# Designing a minibinder against an edge strand of HypA

The binder covered a patch of the hydrogenase maturation factor HypA where a β-strand ran alongside the end of a helix. The strand offered backbone hydrogen bonds, and the surface between strand and helix was largely nonpolar.

Target sequence: MHELAIAQQLVELAGEHARRAGARRVTRLNCRIGALRRLESDLMSSAFEIARAGTACEEAELVVECVPIRARCPICAQVFAVADWNWRCPDCAVEGEPLPGGDELELISIDADNELTPGAAEHES

Starting minibinder, 63 residues: QIYFYLRRRYPNAFPVRIRRGDLIYYVFIRDGNIVAVAVRRADDDDFYYYEIKSKEELEAVLQ

This is the structural model for those sequences.
């Protein structure tokens, strides 16, 4: 499941940043994920719960900002969001030209603290 | 707000927001190193801001 591979990458990166910042427990991952990725919300949530187990992210919340696909109408030049894979300009009904973006997969920031979580592998030694 | 200022000053740095008691730290990491820290009280928007040049400076800020 590609949602699981993505969730594993996000958890690993968040844990690395937390360690570098001197924090032991990640409480939130803030991500931007483009609509072109076609990630299903329920599958992504399930994948994240699997991936976070036994890590610094064990009790973390995954917060996803969905970045829409955008297009420009070749007739009226308006920029519009492509909703439900409908590429048609809302005013001209012609197919819009794609603009850059919509394929984002970015961990933007994390929230953390130093509370220890049960089952986390982080111990002084 | 200092968080958005630091995001713009360090666009290639990764921000980590850490709650430690009554203080909130915004730690900015670039290439595995902490390059800046902002600190404020959780109930207040007043803050301190430090550019970090050494491990000793970092430990002093995060104590």
């Amino acid at each position: 499941m590609h949602e699981l591979a993505i969730a594993q990458q996000l958890v690993e990166l968040a844990g690395e940043h937390a360690r570098r910042a001197g924090a032991r427990r990640v409480t939130r991952l803030n991500c931007r994920i483009g609509a072109l990725r076609r990630l299903e919300s329920d599958l992504m949530s399930s994948a994240f719960e699997i991936a976070r187990a036994g890590t610094a992210c064990e009790e973390a919340e995954l917060v996803v900002e969905c970045v829409p696909i955008r297009a420009r109408c070749p007739i009226c030049a308006q920029v519009f969001a492509v909703a439900d894979w409908n590429w048609r300009c809302p005013d001209c009904a012609v197919e819009g030209e794609p603009l850059p973006g919509g394929d984002e997969l970015e961990l933007i920031s994390i929230d953390a603290d130093n509370e220890l979580t049960p089952g986390a592998a982080e111990h002084e030694s | 707000q200092i968080y958005f200022y630091l995001r713009r000053r360090y666009p290639n740095a990764f921000p980590v927001r850490i709650r430690r008691g009554d203080l909130i730290y915004y730690v900015f990491i670039r290439d595995g190193n902490i390059v800046a820290v902002a600190v404020r009280r959780a109930d207040d928007d007043d803050f301190y801001y430090y550019e970090i040049k050494s491990k000793e400076e970092l430990e002093a800020v995060l104590q």

All structures were computed rather than measured, as was every verdict on whether a mutation strengthened, weakened or preserved binding.

In the starting model, the binder's first strand paired with the target strand, with binder P15, R17 and R19 making backbone hydrogen bonds to target I110 and A112. The alternating binder residues F14, V16 and I18 lay against the target, while V27 and I29 of the second strand met the target helix. Each trial began from the best design so far, called the parent sequence.

## The rim of the interface

Trial 1 made R7->M, and predicted affinity was preserved. This arginine in the binder's first helix only grazed target I108, and methionine made no lasting contact, so the original touch was probably dispensable. The mutation was not kept.

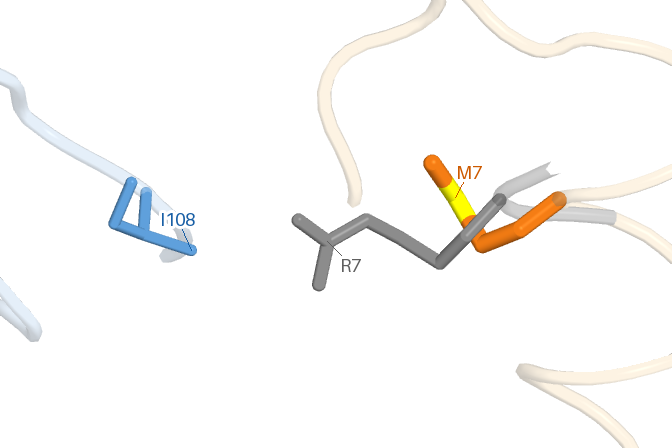
R7->M near target I108, with the old side chain in gray, the new one in orange and the target in blue. The close-ups each come from a single predicted structure, whose polar contacts are dashed; the text follows the consensus of the predictions, so the two can differ.

Trial 2 tested I52->A/K53->Y, and the computed verdict was essentially unaffected binding. Both positions lay in a binder loop that had no steady contact with the target before or after. The parent sequence stood.

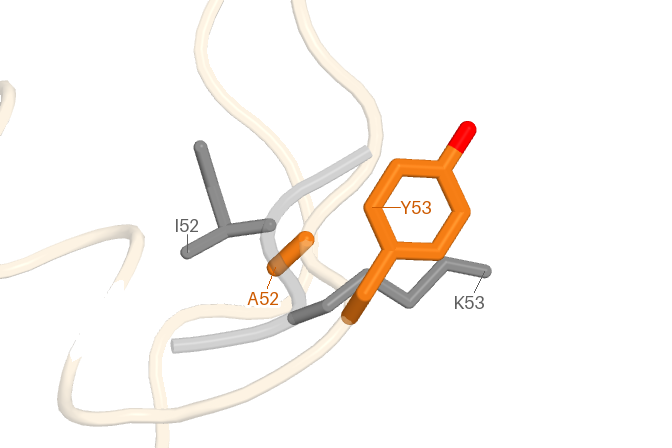
I52->A/K53->Y, with no target residue near enough to draw.

In trial 3, I34->W in the binder's third strand had a neutral influence on predicted binding. Isoleucine had brushed target R20 and A21, whereas tryptophan hydrogen-bonded to the backbone of the former and rested on the latter. Binder I29 lost contact with target H17, which may have offset these gains. Tryptophan was not adopted.

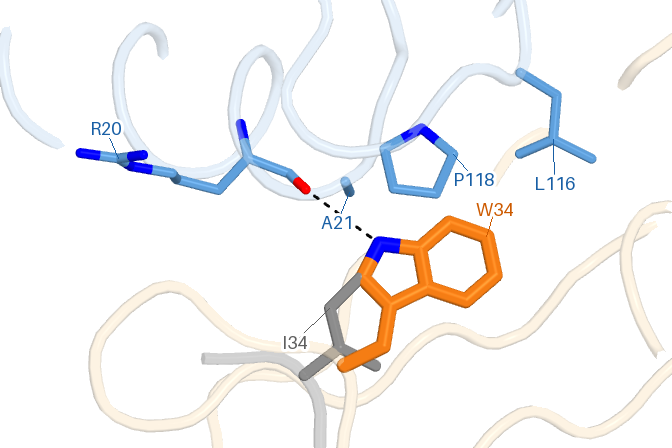
I34->W with target R20, A21, L116 and P118.

## The inward face of the pairing strand

Trial 4 introduced I18->L/I52->G, and the model indicated that binding would be improved. Leucine kept the contacts with target A23 and A112 but exchanged A21 for D113. Binder L62 now met target A21, and binder R20 gained a hydrogen bond to the backbone of target G22. Glycine 52 made no steady contact, although its flexibility may have let the binder's second helix settle against the target. Both mutations entered the parent sequence.

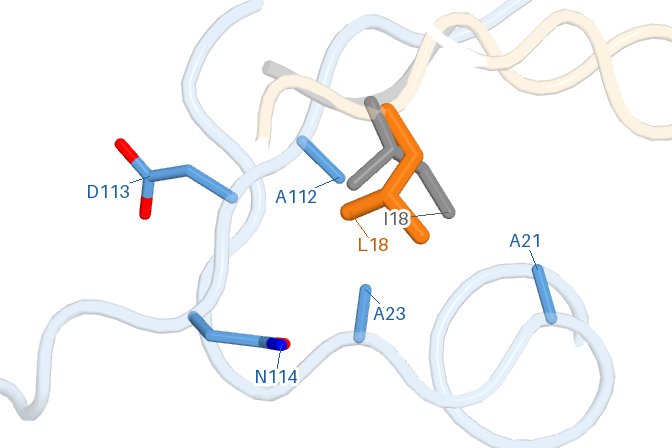
I18->L among target A21, A23, A112, D113 and N114.

Against this parent sequence, V16->A/L18->S in trial 5 was predicted to give a far poorer binder. Alanine still reached target I110 but lost H17 and A21, and serine only skimmed the residues that leucine had covered. Shortening both side chains probably left the nonpolar surface poorly filled, although their separate effects were unresolved. The pair was discarded.

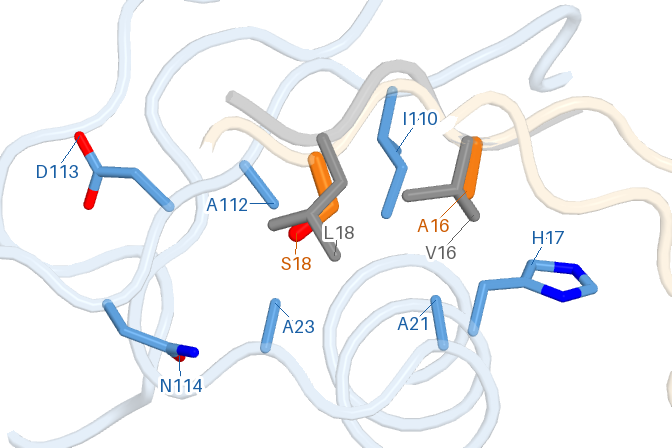
V16->A/L18->S with target H17, A21, A23, I110, A112 and D113.

When trial 6 made the reversion L18->I, modelled affinity held about level. Isoleucine regained target A21 in place of D113, and binder L62 lost its contact with A21. Either aliphatic residue seemed to suit the site, hinting that G52 had contributed to the gain in trial 4. Leucine stayed.

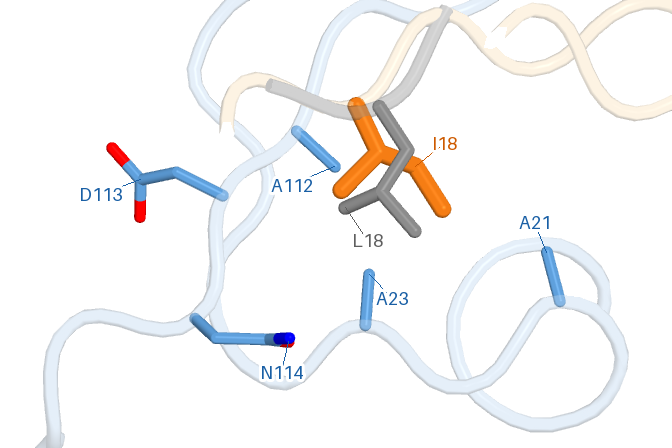
L18->I among target A21, A23, A112, D113 and N114.

## The sheet and the target helix

For P15->L/R20->N/G32->W/I34->D in trial 7, the prediction was poorer binding. Binder L15 kept proline's contacts, and W32, in a loop, leaned on target R20. However, binder N20 lost the hydrogen bond to target G22, D34 made no steady contact, and I29 left target A21. The shorter reach of asparagine and the low strand propensity of aspartate were both plausible causes. None of the mutations was retained.

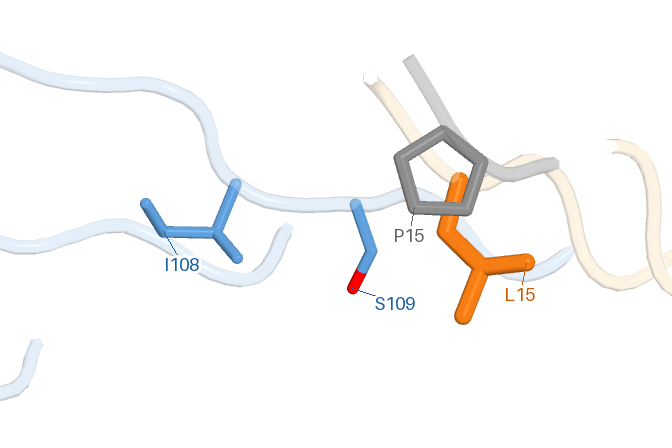
P15->L beside target I108 and S109.

In trial 8, R7->M/F14->S/V16->D/V27->F strongly disfavored predicted binding and was rejected. The variant could not be placed reliably on the target, so its contacts were unknown. In the parent sequence, F14 lay against target H17 and L107 through I110, V16 against H17, A21 and I110, and V27 against A21. Removing a ring, burying a charge or crowding the helix could each have disrupted this packing.

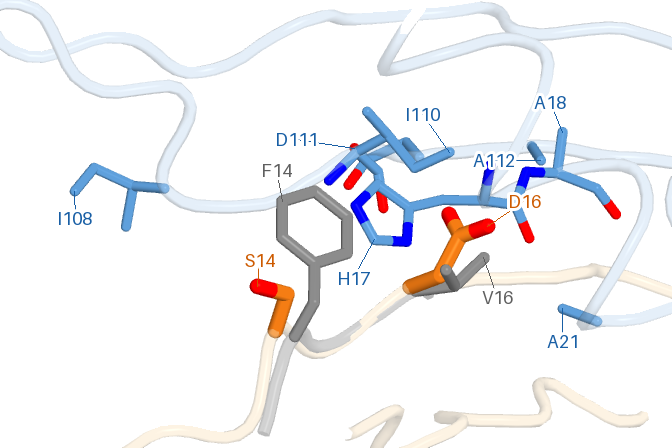
F14->S/V16->D superimposed on the parent sequence's pose, near target H17, A21, I108 and I110.

Trial 9 combined R7->W/F14->V/V16->I/I34->Q, and the model indicated that binding would be severely compromised. Again no dependable binding arrangement emerged. Binder positions 14 and 16 had stayed hydrophobic, so size and shape may have mattered as well, although the mutations at the rim could not be excluded as causes. The parent sequence was unchanged.

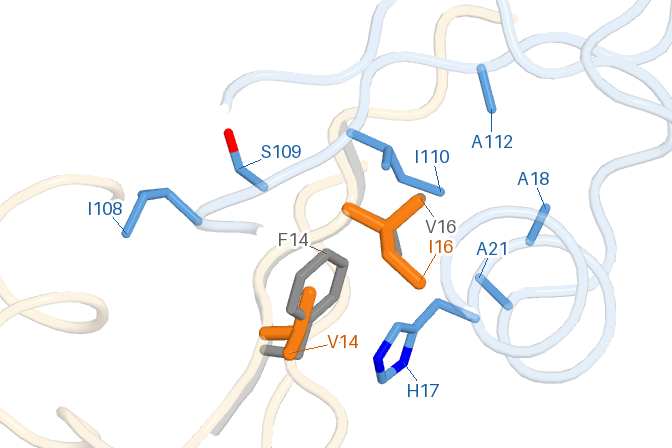
F14->V/V16->I superimposed on the parent sequence's pose, near target H17, A21, I108 and I110.

## Both faces of the pairing strand

Relative to the parent sequence, P15->R in trial 10 was predicted to give an equivalent binder. Contact with target S109 disappeared, as did that between binder I29 and target A21, but the hydrogen bond to target I110 survived. That bond belonged to the backbone, which probably explained the tolerance for so different a side chain. Proline stayed.

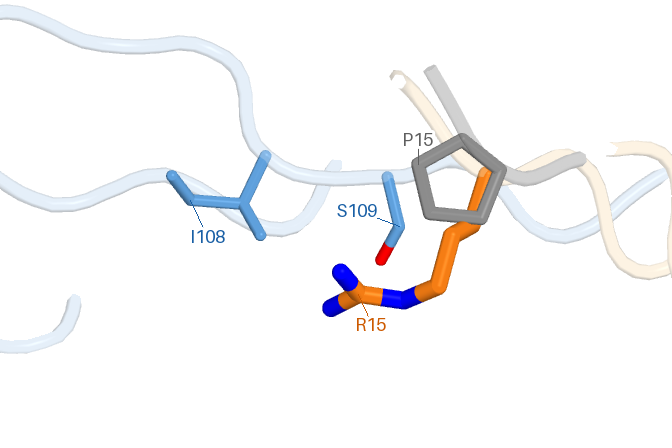
P15->R beside target I108 and S109.

When trial 11 made P15->S/L18->H, predicted affinity fell. Serine, like arginine before it, kept only the backbone bond, so histidine was the likelier cause. It hydrogen-bonded to the backbone of target A21 and touched G22, A23 and D113, but gave up A112. Binder R20 also lost its bond to target G22, and binder I29 left target A21. A polar ring apparently fitted less well than an aliphatic chain, and the pair was dropped.

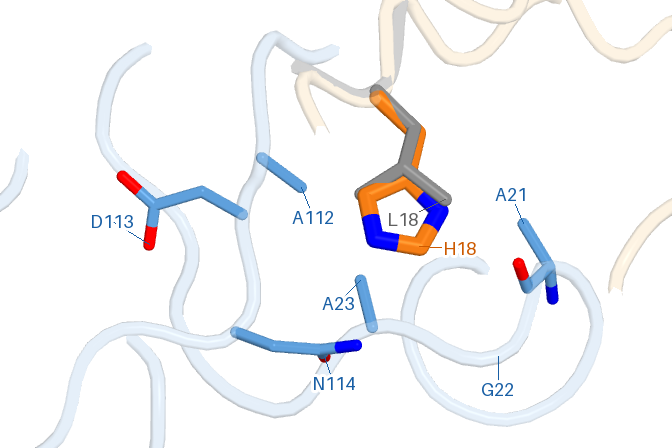
L18->H with target A21, G22, A23, A112, D113 and N114.

For F14->Y alone in trial 12, the computed result was much poorer binding. Tyrosine touched target L13 and H17 but lost the whole stretch from L107 to I110, and binder I29 lost target A21. Binder E59 gained a salt bridge with target R20, while binder K55 brought a like charge near that arginine. The added hydroxyl, costly to bury without a partner, probably displaced the ring. Phenylalanine was kept.

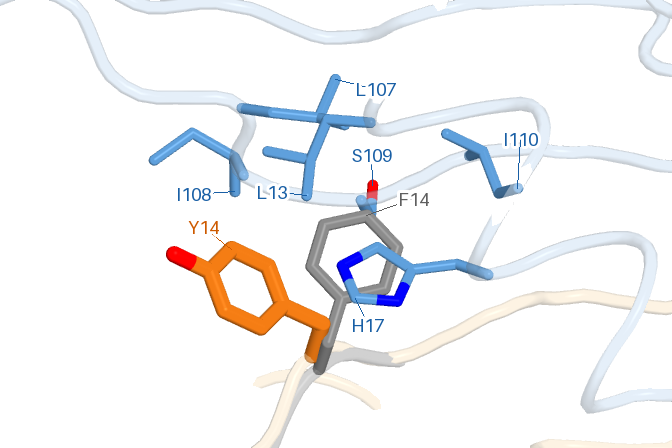
F14->Y with target L13, H17 and L107 through I110.

## The scaffold and the flanking contacts

In trial 13, Y49->L in the binder's fourth strand favored predicted binding. Neither residue made steady contact with the target, so the contacts did not explain the gain, and an effect on the binder's own fold was only a possibility. Leucine joined the parent sequence.

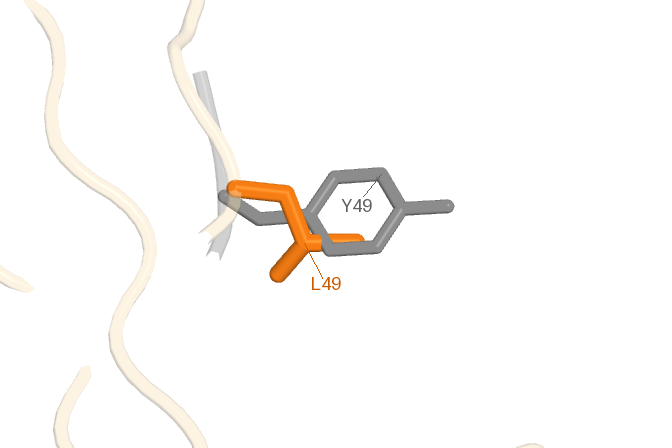
Y49->L, with no target residue near enough to draw.

Trial 14 made Y10->F/L18->V/I34->V/K55->A, and the model indicated that binding would be improved. Binder V18 retained target A23 and A112 while releasing D113, and V34 settled against target R20, which isoleucine had only brushed. Valine's preference for strands may have helped at both sites. Positions 10, in a loop, and 55, in the second helix, made no steady target contact, although removing lysine might have eased repulsion from target R20. The mutations were carried forward together, with none individually credited.

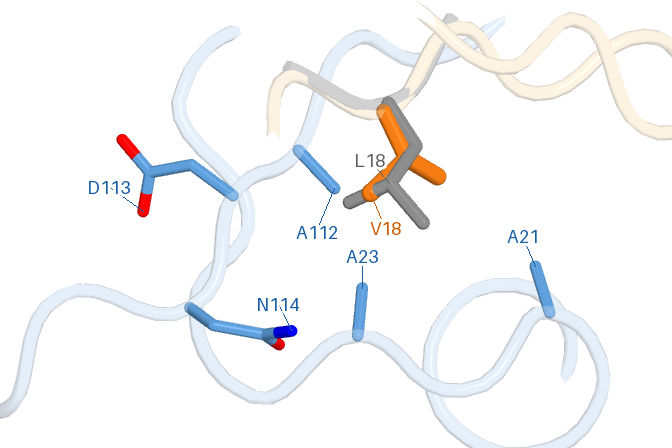
L18->V among target A21, A23, A112, D113 and N114.

Against that parent sequence, Y3->F/R17->D/V34->I/E59->Q in trial 15 was predicted to give a poorer binder. Binder R17 had formed a salt bridge with target D111, whereas aspartate kept the backbone bonds but set like charges together. Binder Q59 lost the salt bridge to target R20, I34 only grazed that residue, and V18 lost target A112. F3, in the first helix, came to rest on target S109. The lost charge pairs offered the simplest explanation, though neither was tested alone. The variant was set aside.

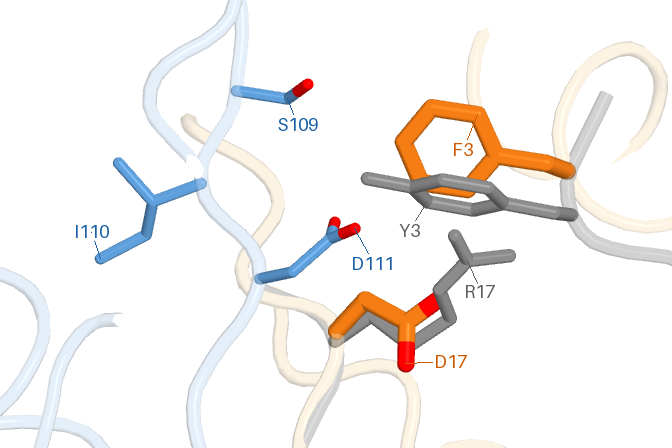
Y3->F/R17->D with target S109, I110 and D111.

When trial 16 made F4->Y, expected affinity was preserved. This position in the binder's first helix made no steady target contact with either ring, which probably explained why a hydroxyl was tolerated here but not at position 14. The parent sequence stood.

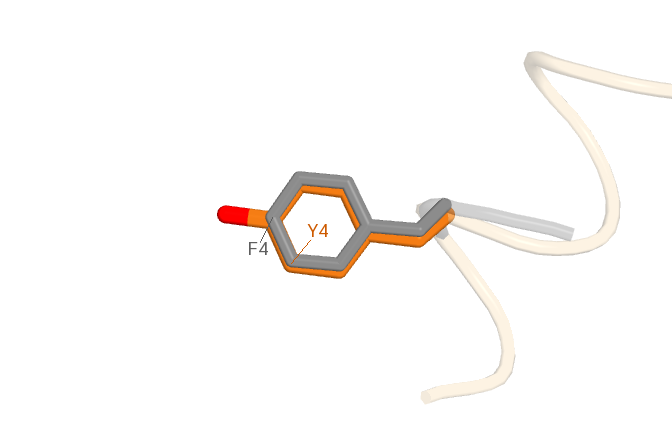
F4->Y, with no target residue near enough to draw.

## The interface as a whole

The best design came from trial 14 and was predicted to bind far better than the start, with a confidently modelled interface. It carried Y10->F/I18->V/I34->V/Y49->L/I52->G/K55->A.

Final sequence: QIYFYLRRRFPNAFPVRVRRGDLIYYVFIRDGNVVAVAVRRADDDDFYLYEGKSAEELEAVLQ

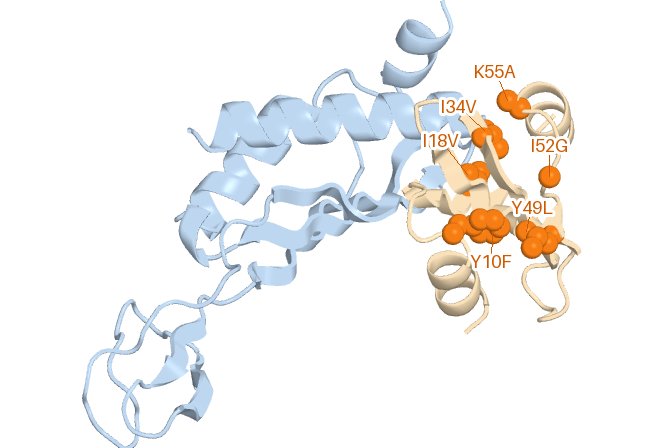
The final complex, with the target in pale blue, the binder in pale orange and side chains that differ from the start as orange spheres.

The predictions favored a binder strand that paired with target I110 and A112 through the backbone of positions 15, 17 and 19. On its inward face they favored phenylalanine at 14, between target H17 and the target strand, valine at 16, and an aliphatic residue at 18, whether isoleucine, leucine or valine. Nonpolar binder residues V27, I29, V34 and L62 covered the target helix. At the flanks, the favored design matched binder R17 with target D111, binder E59 with target R20, and binder R20 with the backbone of target G22.

The clearest thing to avoid was tyrosine at binder position 14. Evidence from combined mutations also argued against smaller residues at 14, alanine or aspartate at 16, polar residues at 18, and loss of the flanking salt bridges.